# Shaping a minibinder for a bacterial XRE-family antidote protein

The surface this binder covers is a patch of hydrophobic side chains, mostly on helices, with acidic residues around its edge. It belongs to the target, a bacterial plasmid maintenance system antidote protein of the XRE family.

Target sequence: MSNKDFLDPIVPGEILREDFMEPMQISINQLSRDLAVPPNRISEIVNGKRSISVDTALWLERYFGVEAQFWLNLQSEYDLRVMKRKIGPDIKQRIIPAKRPATNSTGRSPSSHRPG

Starting minibinder, 72 residues: QSLSEAVVERLREIFKQDPARYLRQRPKIYKAAKDNGVDPKAVIARLFGLGAGAPIDEEIIRRIVEAVLAAQ

Predicted complex (target, then binder):
Amino acid sequence: MSNKDFLDPIVPGEILREDFMEPMQISINQLSRDLAVPPNRISEIVNGKRSISVDTALWLERYFGVEAQFWLNLQSEYDLRVMKRKIGPDIKQRIIPAKRPATNSTGRSPSSHRPG
Amino acid sequence: QSLSEAVVERLREIFKQDPARYLRQRPKIYKAAKDNGVDPKAVIARLFGLGAGAPIDEEIIRRIVEAVLAAQ
Repeated sequence: MSNKDFLDPIVPGEILREDFMEPMQISINQLSRDLAVPPNRISEIVNGKRSISVDTALWLERYFGVEAQFWLNLQSEYDLRVMKRKIGPDIKQRIIPAKRPATNSTGRSPSSHRPG
Repeated sequence: QSLSEAVVERLREIFKQDPARYLRQRPKIYKAAKDNGVDPKAVIARLFGLGAGAPIDEEIIRRIVEAVLAAQ
């Protein structure tokens, strides 16, 4: 077993449980009732067996006051990290990067789009 | 309102808009809370405005938040 939790990607449901539900003393059963979903849905989310879907993210936005995009970004970060571990080497072997124009050049930054 | 409230609200808005930064800095928040003798979950609840957890000394919460704002 890992000695350090931050070596593994943080399950989005862990953030939901530990950072939001626990401080407010909201149980899985209470959140399930308040969101009108089966308790299994919440338990699977907090245990990483189910993704935070867009509809759930919108419910959490209303319930906790934190944007749905926050929840979806947590999920995307987790999904990307898990999948990179699983298939990253295979992707590098199988998929050839698209050819890029030869002209991106000398290390200078592109000009800013800020009005001025 | 107090300066501690202002910095807490600033960090809250940063984290709401940038959860990758929140994930990166969450362990630092835990460490800073422990180093200052406060419950990390109470600090997190204060950051997200949840109205939960034990009260935190205003100078302690300000110190934690400013350290986190200064870090990447």

All structures and effects on binding described here are computed, not measured. Each step makes one or more changes to the binder, starting from the best design so far, and is compared with that design. Changes carry forward only where stated.

## Step 1: Ile44→Lys, Ala45→Phe, Leu50→Met

Binder Ile44 rests on target Asp19, Ala45 grazes target Pro23, and Leu50, in a loop, covers target Phe20 and Met24. What happens with lysine, phenylalanine and methionine in their places?

Prediction: The design ranks worse. Lys44 forms a salt bridge with target Asp19 and Phe45 meets target Pro23 and Met24, but binder Ala52 loses Met24. Added contacts need not improve the overall fit.

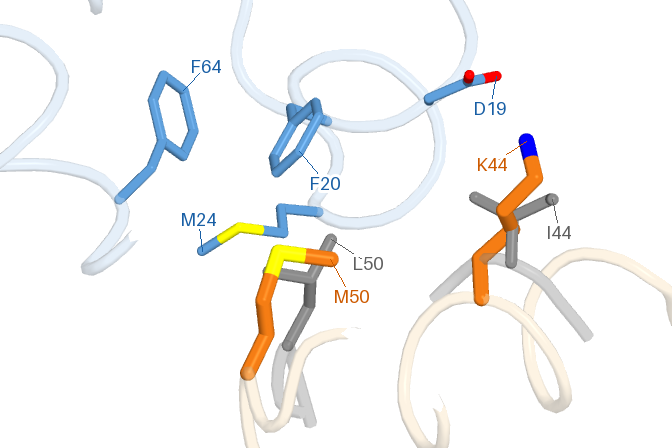
Leu50→Met and Ile44→Lys, with old side chains gray, new ones orange, and target Asp19, Phe20, Met24 and Phe64 blue. Dashes in these pictures mark polar contacts in a single prediction; only those that persist from model to model count as bonds in the text.

## Step 2: Phe48→Trp

Phe48, on the binder's third helix, lies against target Phe20 and Phe70. How does tryptophan fare there?

Prediction: The modelled interaction gets stronger, and Trp48 is kept. It touches both phenylalanines and target Val66. The larger ring probably fills this hydrophobic patch more completely.

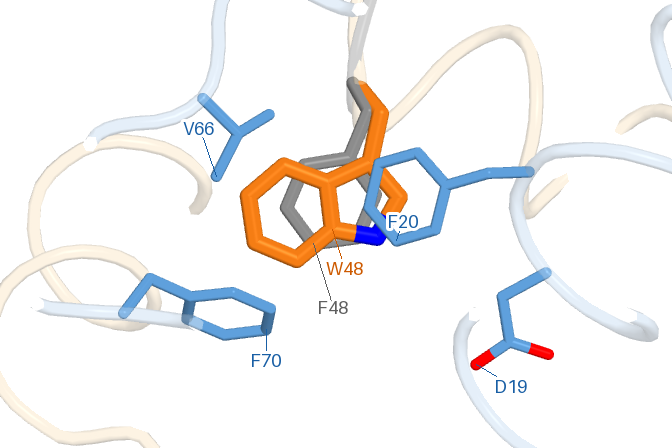
Phe48→Trp beside target Asp19, Phe20, Val66 and Phe70.

## Step 3: Arg26→Met, Tyr30→Ile

On the binder's second helix, Arg26 leans on target Ile15 and forms salt bridges with target Glu18 and Asp19, which binder Tyr30 only brushes. What do methionine and isoleucine do here?

Prediction: This is a far poorer predicted binder. Met26 hardly reaches target Asp19, and Ile30 makes no lasting contact. The lost salt bridges are a likely cause, though the two changes are not separated.

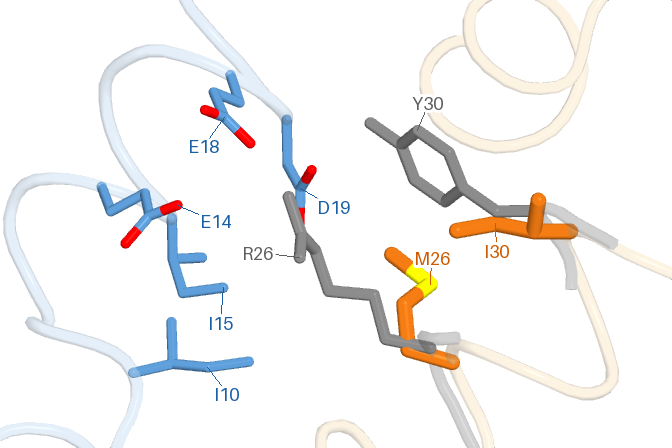
Arg26→Met and Tyr30→Ile near target Ile15, Glu18 and Asp19.

## Step 4: Arg26→Lys, Ile44→Ser, Leu50→Met

Binder Arg26 pairs with target Glu18 and Asp19, Ile44 contacts that same aspartate, and Leu50 sits on target Phe20 and Met24. How do lysine, serine and methionine compare?

Prediction: The variant ranks far worse. Lys26 keeps the salt bridges and Met50 adds target Phe64, while Ser44 scarcely meets target Asp19. Preserving the charge pairs is apparently not enough, but no single change can be blamed.

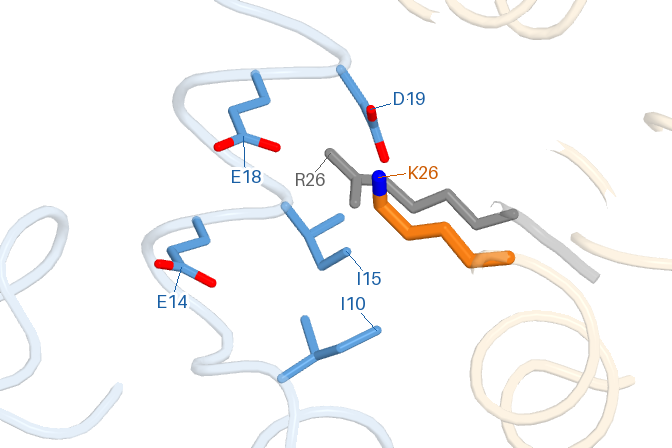
Arg26→Lys near target Ile15, Glu18 and Asp19.

## Step 5: Pro19→Ala, Gly51→Pro

Pro19, on the binder's second helix, nestles against target Phe70, Asn73 and Leu74. Binder Gly51, in the loop, has no stable partner. What follows when the first becomes alanine and the second proline?

Prediction: The design is predicted to bind more tightly, and both changes stay. Ala19 keeps the same neighbors, and Pro51 skims target Pro23 and Met24. Proline may stiffen the loop, or alanine may fit more easily; the contacts do not settle it.

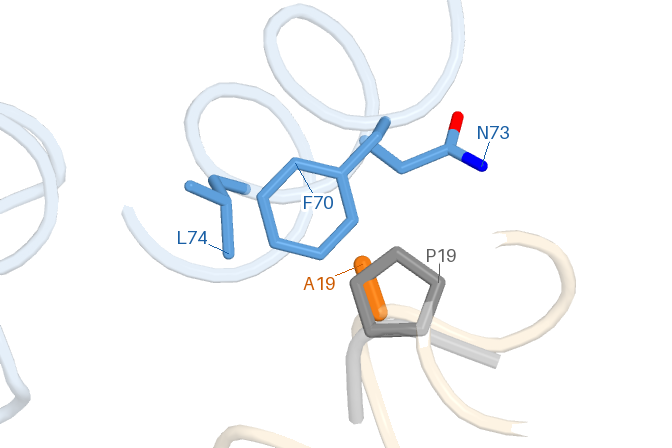
Pro19→Ala against target Phe70, Asn73 and Leu74.

## Step 6: Pro51→Trp

Binder Pro51 makes only glancing contact with target Pro23 and Met24. What if it becomes tryptophan?

Prediction: The modelled interaction gets much weaker. Trp51 also merely skims those residues, while binder Ala45 and Leu50 lose target Pro23. The bulky ring may disturb the way the loop lies.

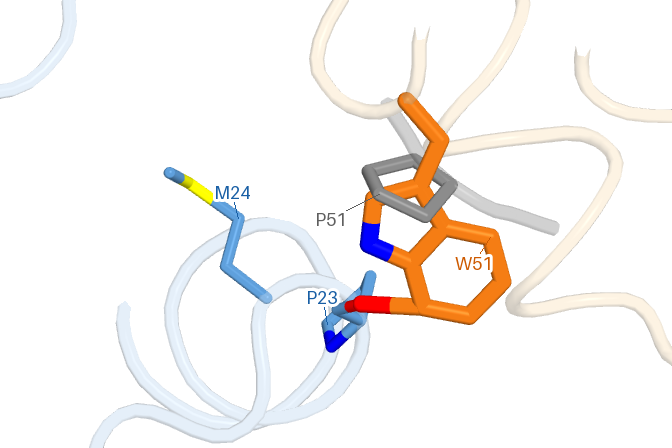
Pro51→Trp beside target Pro23 and Met24.

## Step 7: Lys16→Arg, Tyr22→Glu

Lys16, on the binder's first helix, now brushes target Gly65, Glu67 and Phe70. Binder Tyr22 lies on target Ile15 and Phe70 and hydrogen-bonds to target Asp19. What is the effect of arginine and glutamate, respectively?

Prediction: The design ranks far worse and cannot be placed reliably on the target. Glutamate would remove an aromatic ring and put negative charge near target Asp19, a plausible but unconfirmed cause.

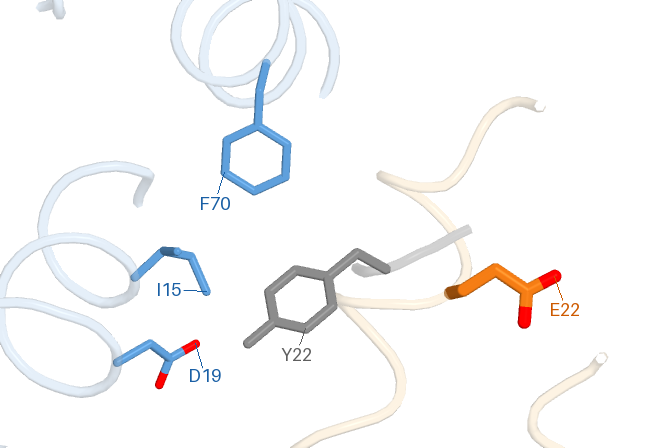
Tyr22→Glu, laid onto the earlier design's pose, with target Ile15, Asp19 and Phe70.

## Step 8: Ala19→Leu, Ile44→Val, Leu50→Met

Binder Ala19 faces target Phe70, Asn73 and Leu74; Ile44 meets target Asp19; and Leu50 covers target Phe20, Pro23 and Met24. How do leucine, valine and methionine, all still hydrophobic, perform?

Prediction: Much weaker binding is predicted. Leu19 keeps alanine's partners, but binder Tyr22 loses target Ile15 and Phe70, and binder Ala20 loses target Glu77. Leucine may wedge the second helix away, although the other changes could contribute.

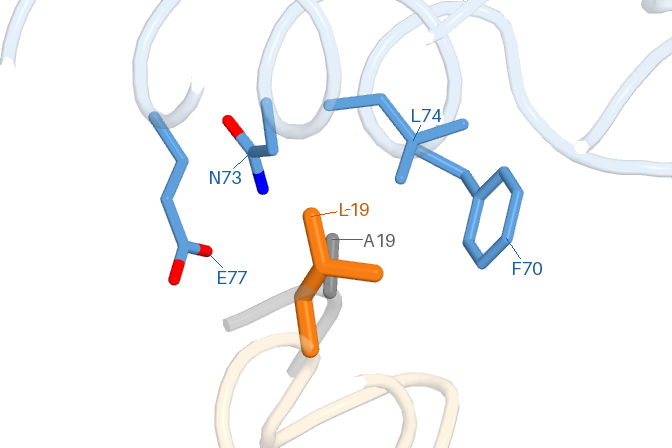
Ala19→Leu with target Phe70, Asn73, Leu74 and Glu77.

## Step 9: Ala20→Gln, Tyr22→Ile, Ala45→Phe

Binder Ala20 touches target Glu77, Tyr22 engages target Ile15, Asp19 and Phe70, and Ala45 rests on target Pro23. What comes of glutamine, isoleucine and phenylalanine at these positions?

Prediction: The result is a far poorer predicted binder, with no dependable bound structure. Losing tyrosine's ring and hydrogen bond may matter, as may crowding where the alanines were.

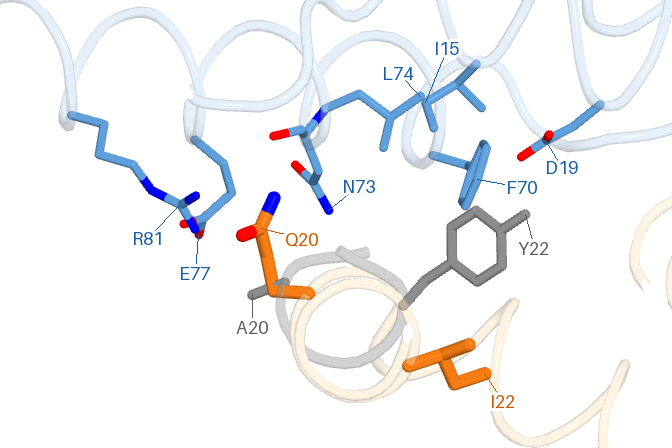
Ala20→Gln and Tyr22→Ile, laid onto the earlier design's pose, near target Ile15, Asp19, Phe70 and Glu77.

## Step 10: Ala19→Tyr, Ala20→Lys

Binder Ala19 sits against target Phe70, Asn73 and Leu74, and its neighbor Ala20 against target Glu77. How does the design respond to tyrosine and lysine?

Prediction: It ranks far worse. Target Glu77 gains a hydrogen bond from Tyr19 and a salt bridge from Lys20 but loses binder Leu23, and binder Ala45 and Leu50 leave target Pro23. The added bulk seems to shift the binder at the expense of existing packing.

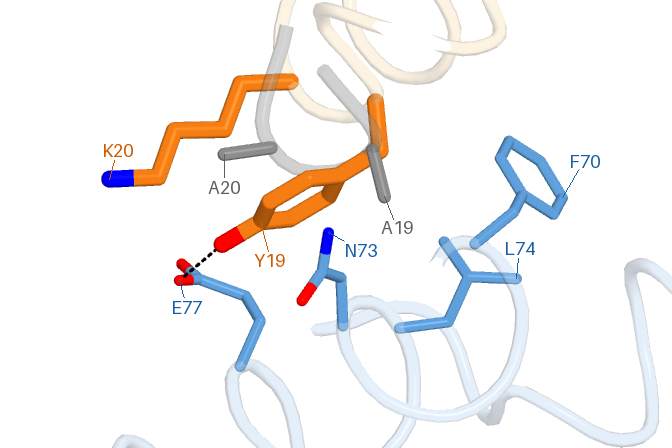
Ala19→Tyr and Ala20→Lys with target Phe70, Asn73, Leu74 and Glu77.

## Step 11: Phe15→Leu

Phe15, on the binder's first helix, only just reaches target Phe70. What does leucine do in its place?

Prediction: The modelled interaction weakens sharply. Leu15 has the same faint contact, and binder Leu50 loses target Pro23. The contacts explain little; perhaps the phenylalanine supports the binder's own fold.

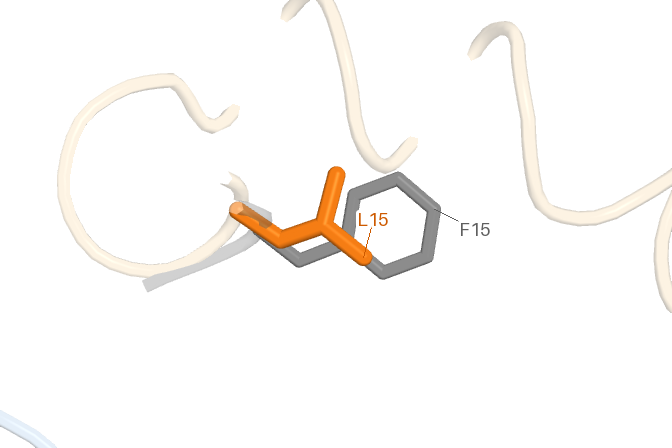
Phe15→Leu, with no target residue close enough to be drawn.

## Step 12: Phe15→Met, Ala19→Leu

Binder Phe15 grazes target Phe70, while Ala19 fits against target Phe70, Asn73 and Leu74. What if they become methionine and leucine?

Prediction: This pair ranks far worse. Met15 has no persistent contact, binder Ala20 and Leu23 lose target Glu77, and binder Tyr22 loses target Ile15. As in step 8, leucine may be displacing the second helix, though Met15 could share the blame.

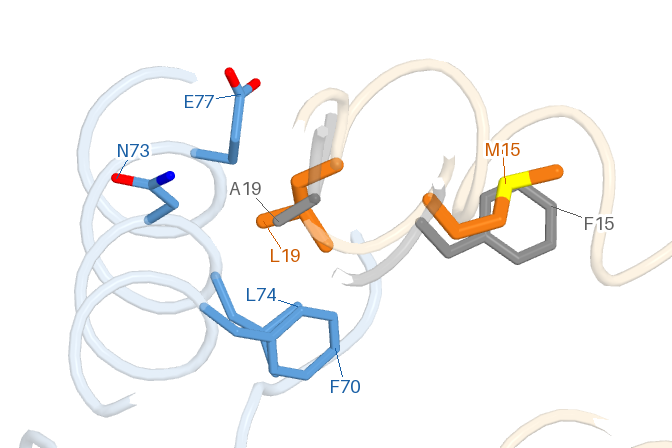
Ala19→Leu and Phe15→Met with target Phe70, Asn73, Leu74 and Glu77.

## Step 13: Gln1→Pro, Trp48→Phe, Gly53→Pro

Binder Gln1 and Gly53 lie in loops without stable target contacts, and Trp48 covers target Phe20, Val66 and Phe70. How do two prolines and a return to phenylalanine fare?

Prediction: The design is predicted to bind far more weakly. Phe48 touches the same residues, but binder Ala45 and Leu50 lose target Pro23, and binder Glu13 nears the like-charged target Glu67. Either the smaller ring or the prolines could be responsible.

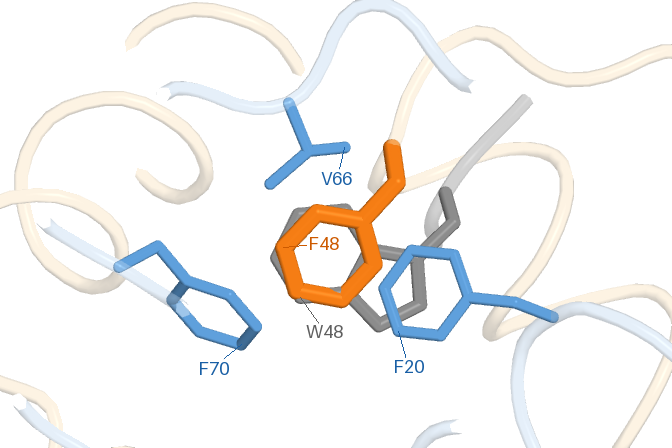
Trp48→Phe against target Phe20, Val66 and Phe70.

## Step 14: Ala19→Pro, Trp48→Phe

Binder Ala19 meets target Phe70, Asn73 and Leu74, and Trp48 meets target Phe20, Val66 and Phe70. What happens when both revert to their starting residues?

Prediction: The modelled interaction gets much weaker. Both positions keep their partners, yet binder Ala45 and Leu50 again slip off target Pro23. This supports Ala19 and Trp48 as a pair without showing what each contributes.

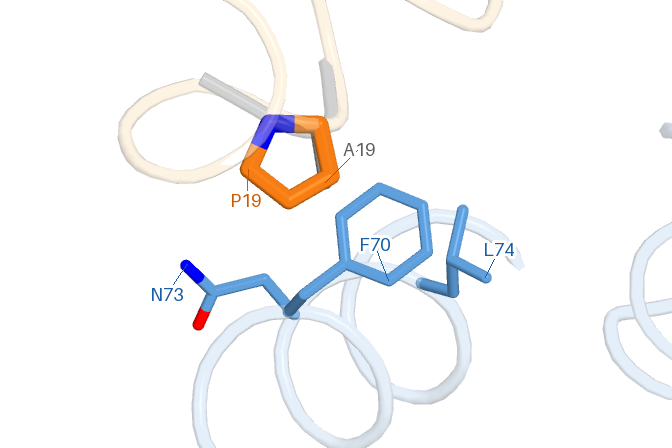
Ala19→Pro beside target Phe70, Asn73 and Leu74.

## Step 15: Phe15→Ile

Binder Phe15 lies at the fringe of the interface, lightly touching target Phe70. How does isoleucine compare?

Prediction: It gives a poorer predicted binder, though the drop is smaller than with leucine. The contacts are unchanged and offer no explanation, which again hints at a role for the ring within the binder.

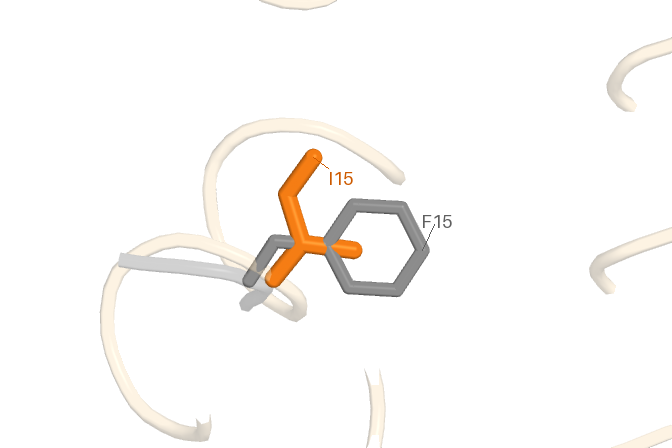
Phe15→Ile, with no target residue near enough to be drawn.

## Step 16: Lys16→Gln, Gln17→Lys, Ala52→Thr

Binder Lys16 skims target Gly65, Glu67 and Phe70, while Gln17 and Ala52 have no lasting contact with the target. What do glutamine, lysine and threonine bring, in that order?

Prediction: The design ranks better, and all three changes carry forward. Gln16 lies against target Val66 and Glu67 and hydrogen-bonds to the latter's backbone, while Lys17 forms a salt bridge with its side chain. Thr52 finds no partner, so the first two changes are the likelier source of the gain.

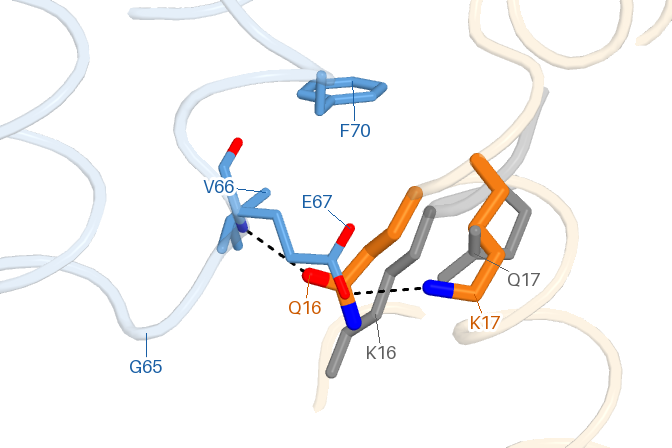
Lys16→Gln and Gln17→Lys with target Gly65, Val66, Glu67 and Phe70.

## Step 17: Ala19→Glu, Lys41→Thr

Binder Ala19 abuts target Phe70, Asn73 and Leu74, and Lys41, on the third helix, forms a salt bridge with target Glu22. What is the effect of glutamate and threonine?

Prediction: Predicted binding is far weaker. Glu19 sits near the like-charged target Glu77, which loses binder Ala20 and Leu23. Thr41 touches target Pro23 but makes no salt bridge. Both changes probably worsen the charge match.

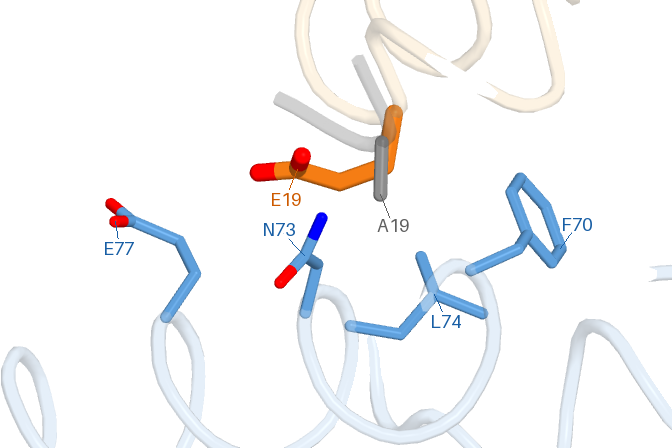
Ala19→Glu near target Phe70, Asn73, Leu74 and Glu77.

## Step 18: Tyr22→Phe, Leu50→Ala

Binder Tyr22 rests on target Ile15 and Phe70 and hydrogen-bonds to target Asp19, while Leu50 spans target Phe20, Pro23 and Met24. What if they become phenylalanine and alanine?

Prediction: The variant ranks worse. Phe22 keeps the ring contacts but lacks the hydrogen bond, and Ala50 reaches only target Met24. Either loss could account for the drop.

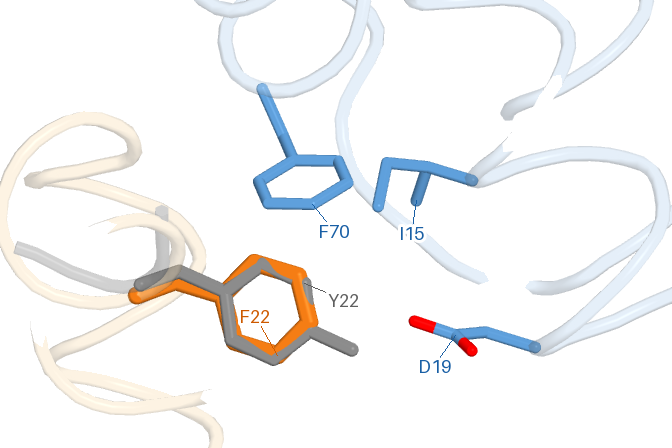
Tyr22→Phe with target Ile15, Asp19 and Phe70.

## The final design

The best design overall comes from step 16 and ranks far better than the start, with a confidently predicted interface. It carries Lys16→Gln, Gln17→Lys, Pro19→Ala, Phe48→Trp, Gly51→Pro and Ala52→Thr.

Final sequence: QSLSEAVVERLREIFQKDAARYLRQRPKIYKAAKDNGVDPKAVIARLWGLPTGAPIDEEIIRRIVEAVLAAQ

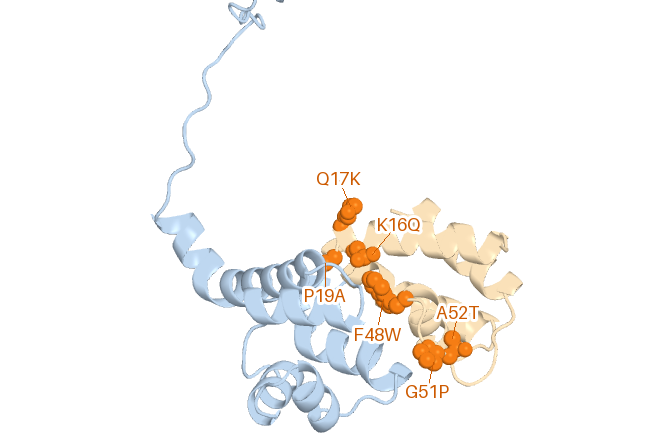
The final complex, with the target pale blue, the binder pale orange, and side chains that differ from the start as orange spheres.

## What this target wants from a binder

The predictions favor a hydrophobic center. Binder Trp48 covers target Phe20, Val66 and Phe70, and is the only gain traced to a single change. Around it, binder Tyr22 offers a ring to target Ile15 and Phe70 and a hydroxyl to target Asp19. Binder Leu23 meets target Ile10, Ile15, Leu74 and Glu77, while binder Ile44, Ala45 and Leu50 line the target helix from Asp19 to Met24.

At the acidic rim, the favored design uses positive or hydrogen-bonding side chains: binder Arg26 for target Glu18 and Asp19, Lys41 for target Glu22, and Gln16 and Lys17 for target Glu67. It keeps binder positions 19 and 20 small. The predictions also favor retaining binder Phe15 and Pro51, although both hardly touch the target.

They disfavor aliphatic replacements for binder Phe15 and tryptophan at position 51. Less certainly, since these changes come in combinations, they argue against bulk at binder positions 19, 20 and 45, acidic side chains at 19 and 22, and new contacts gained at the cost of existing packing.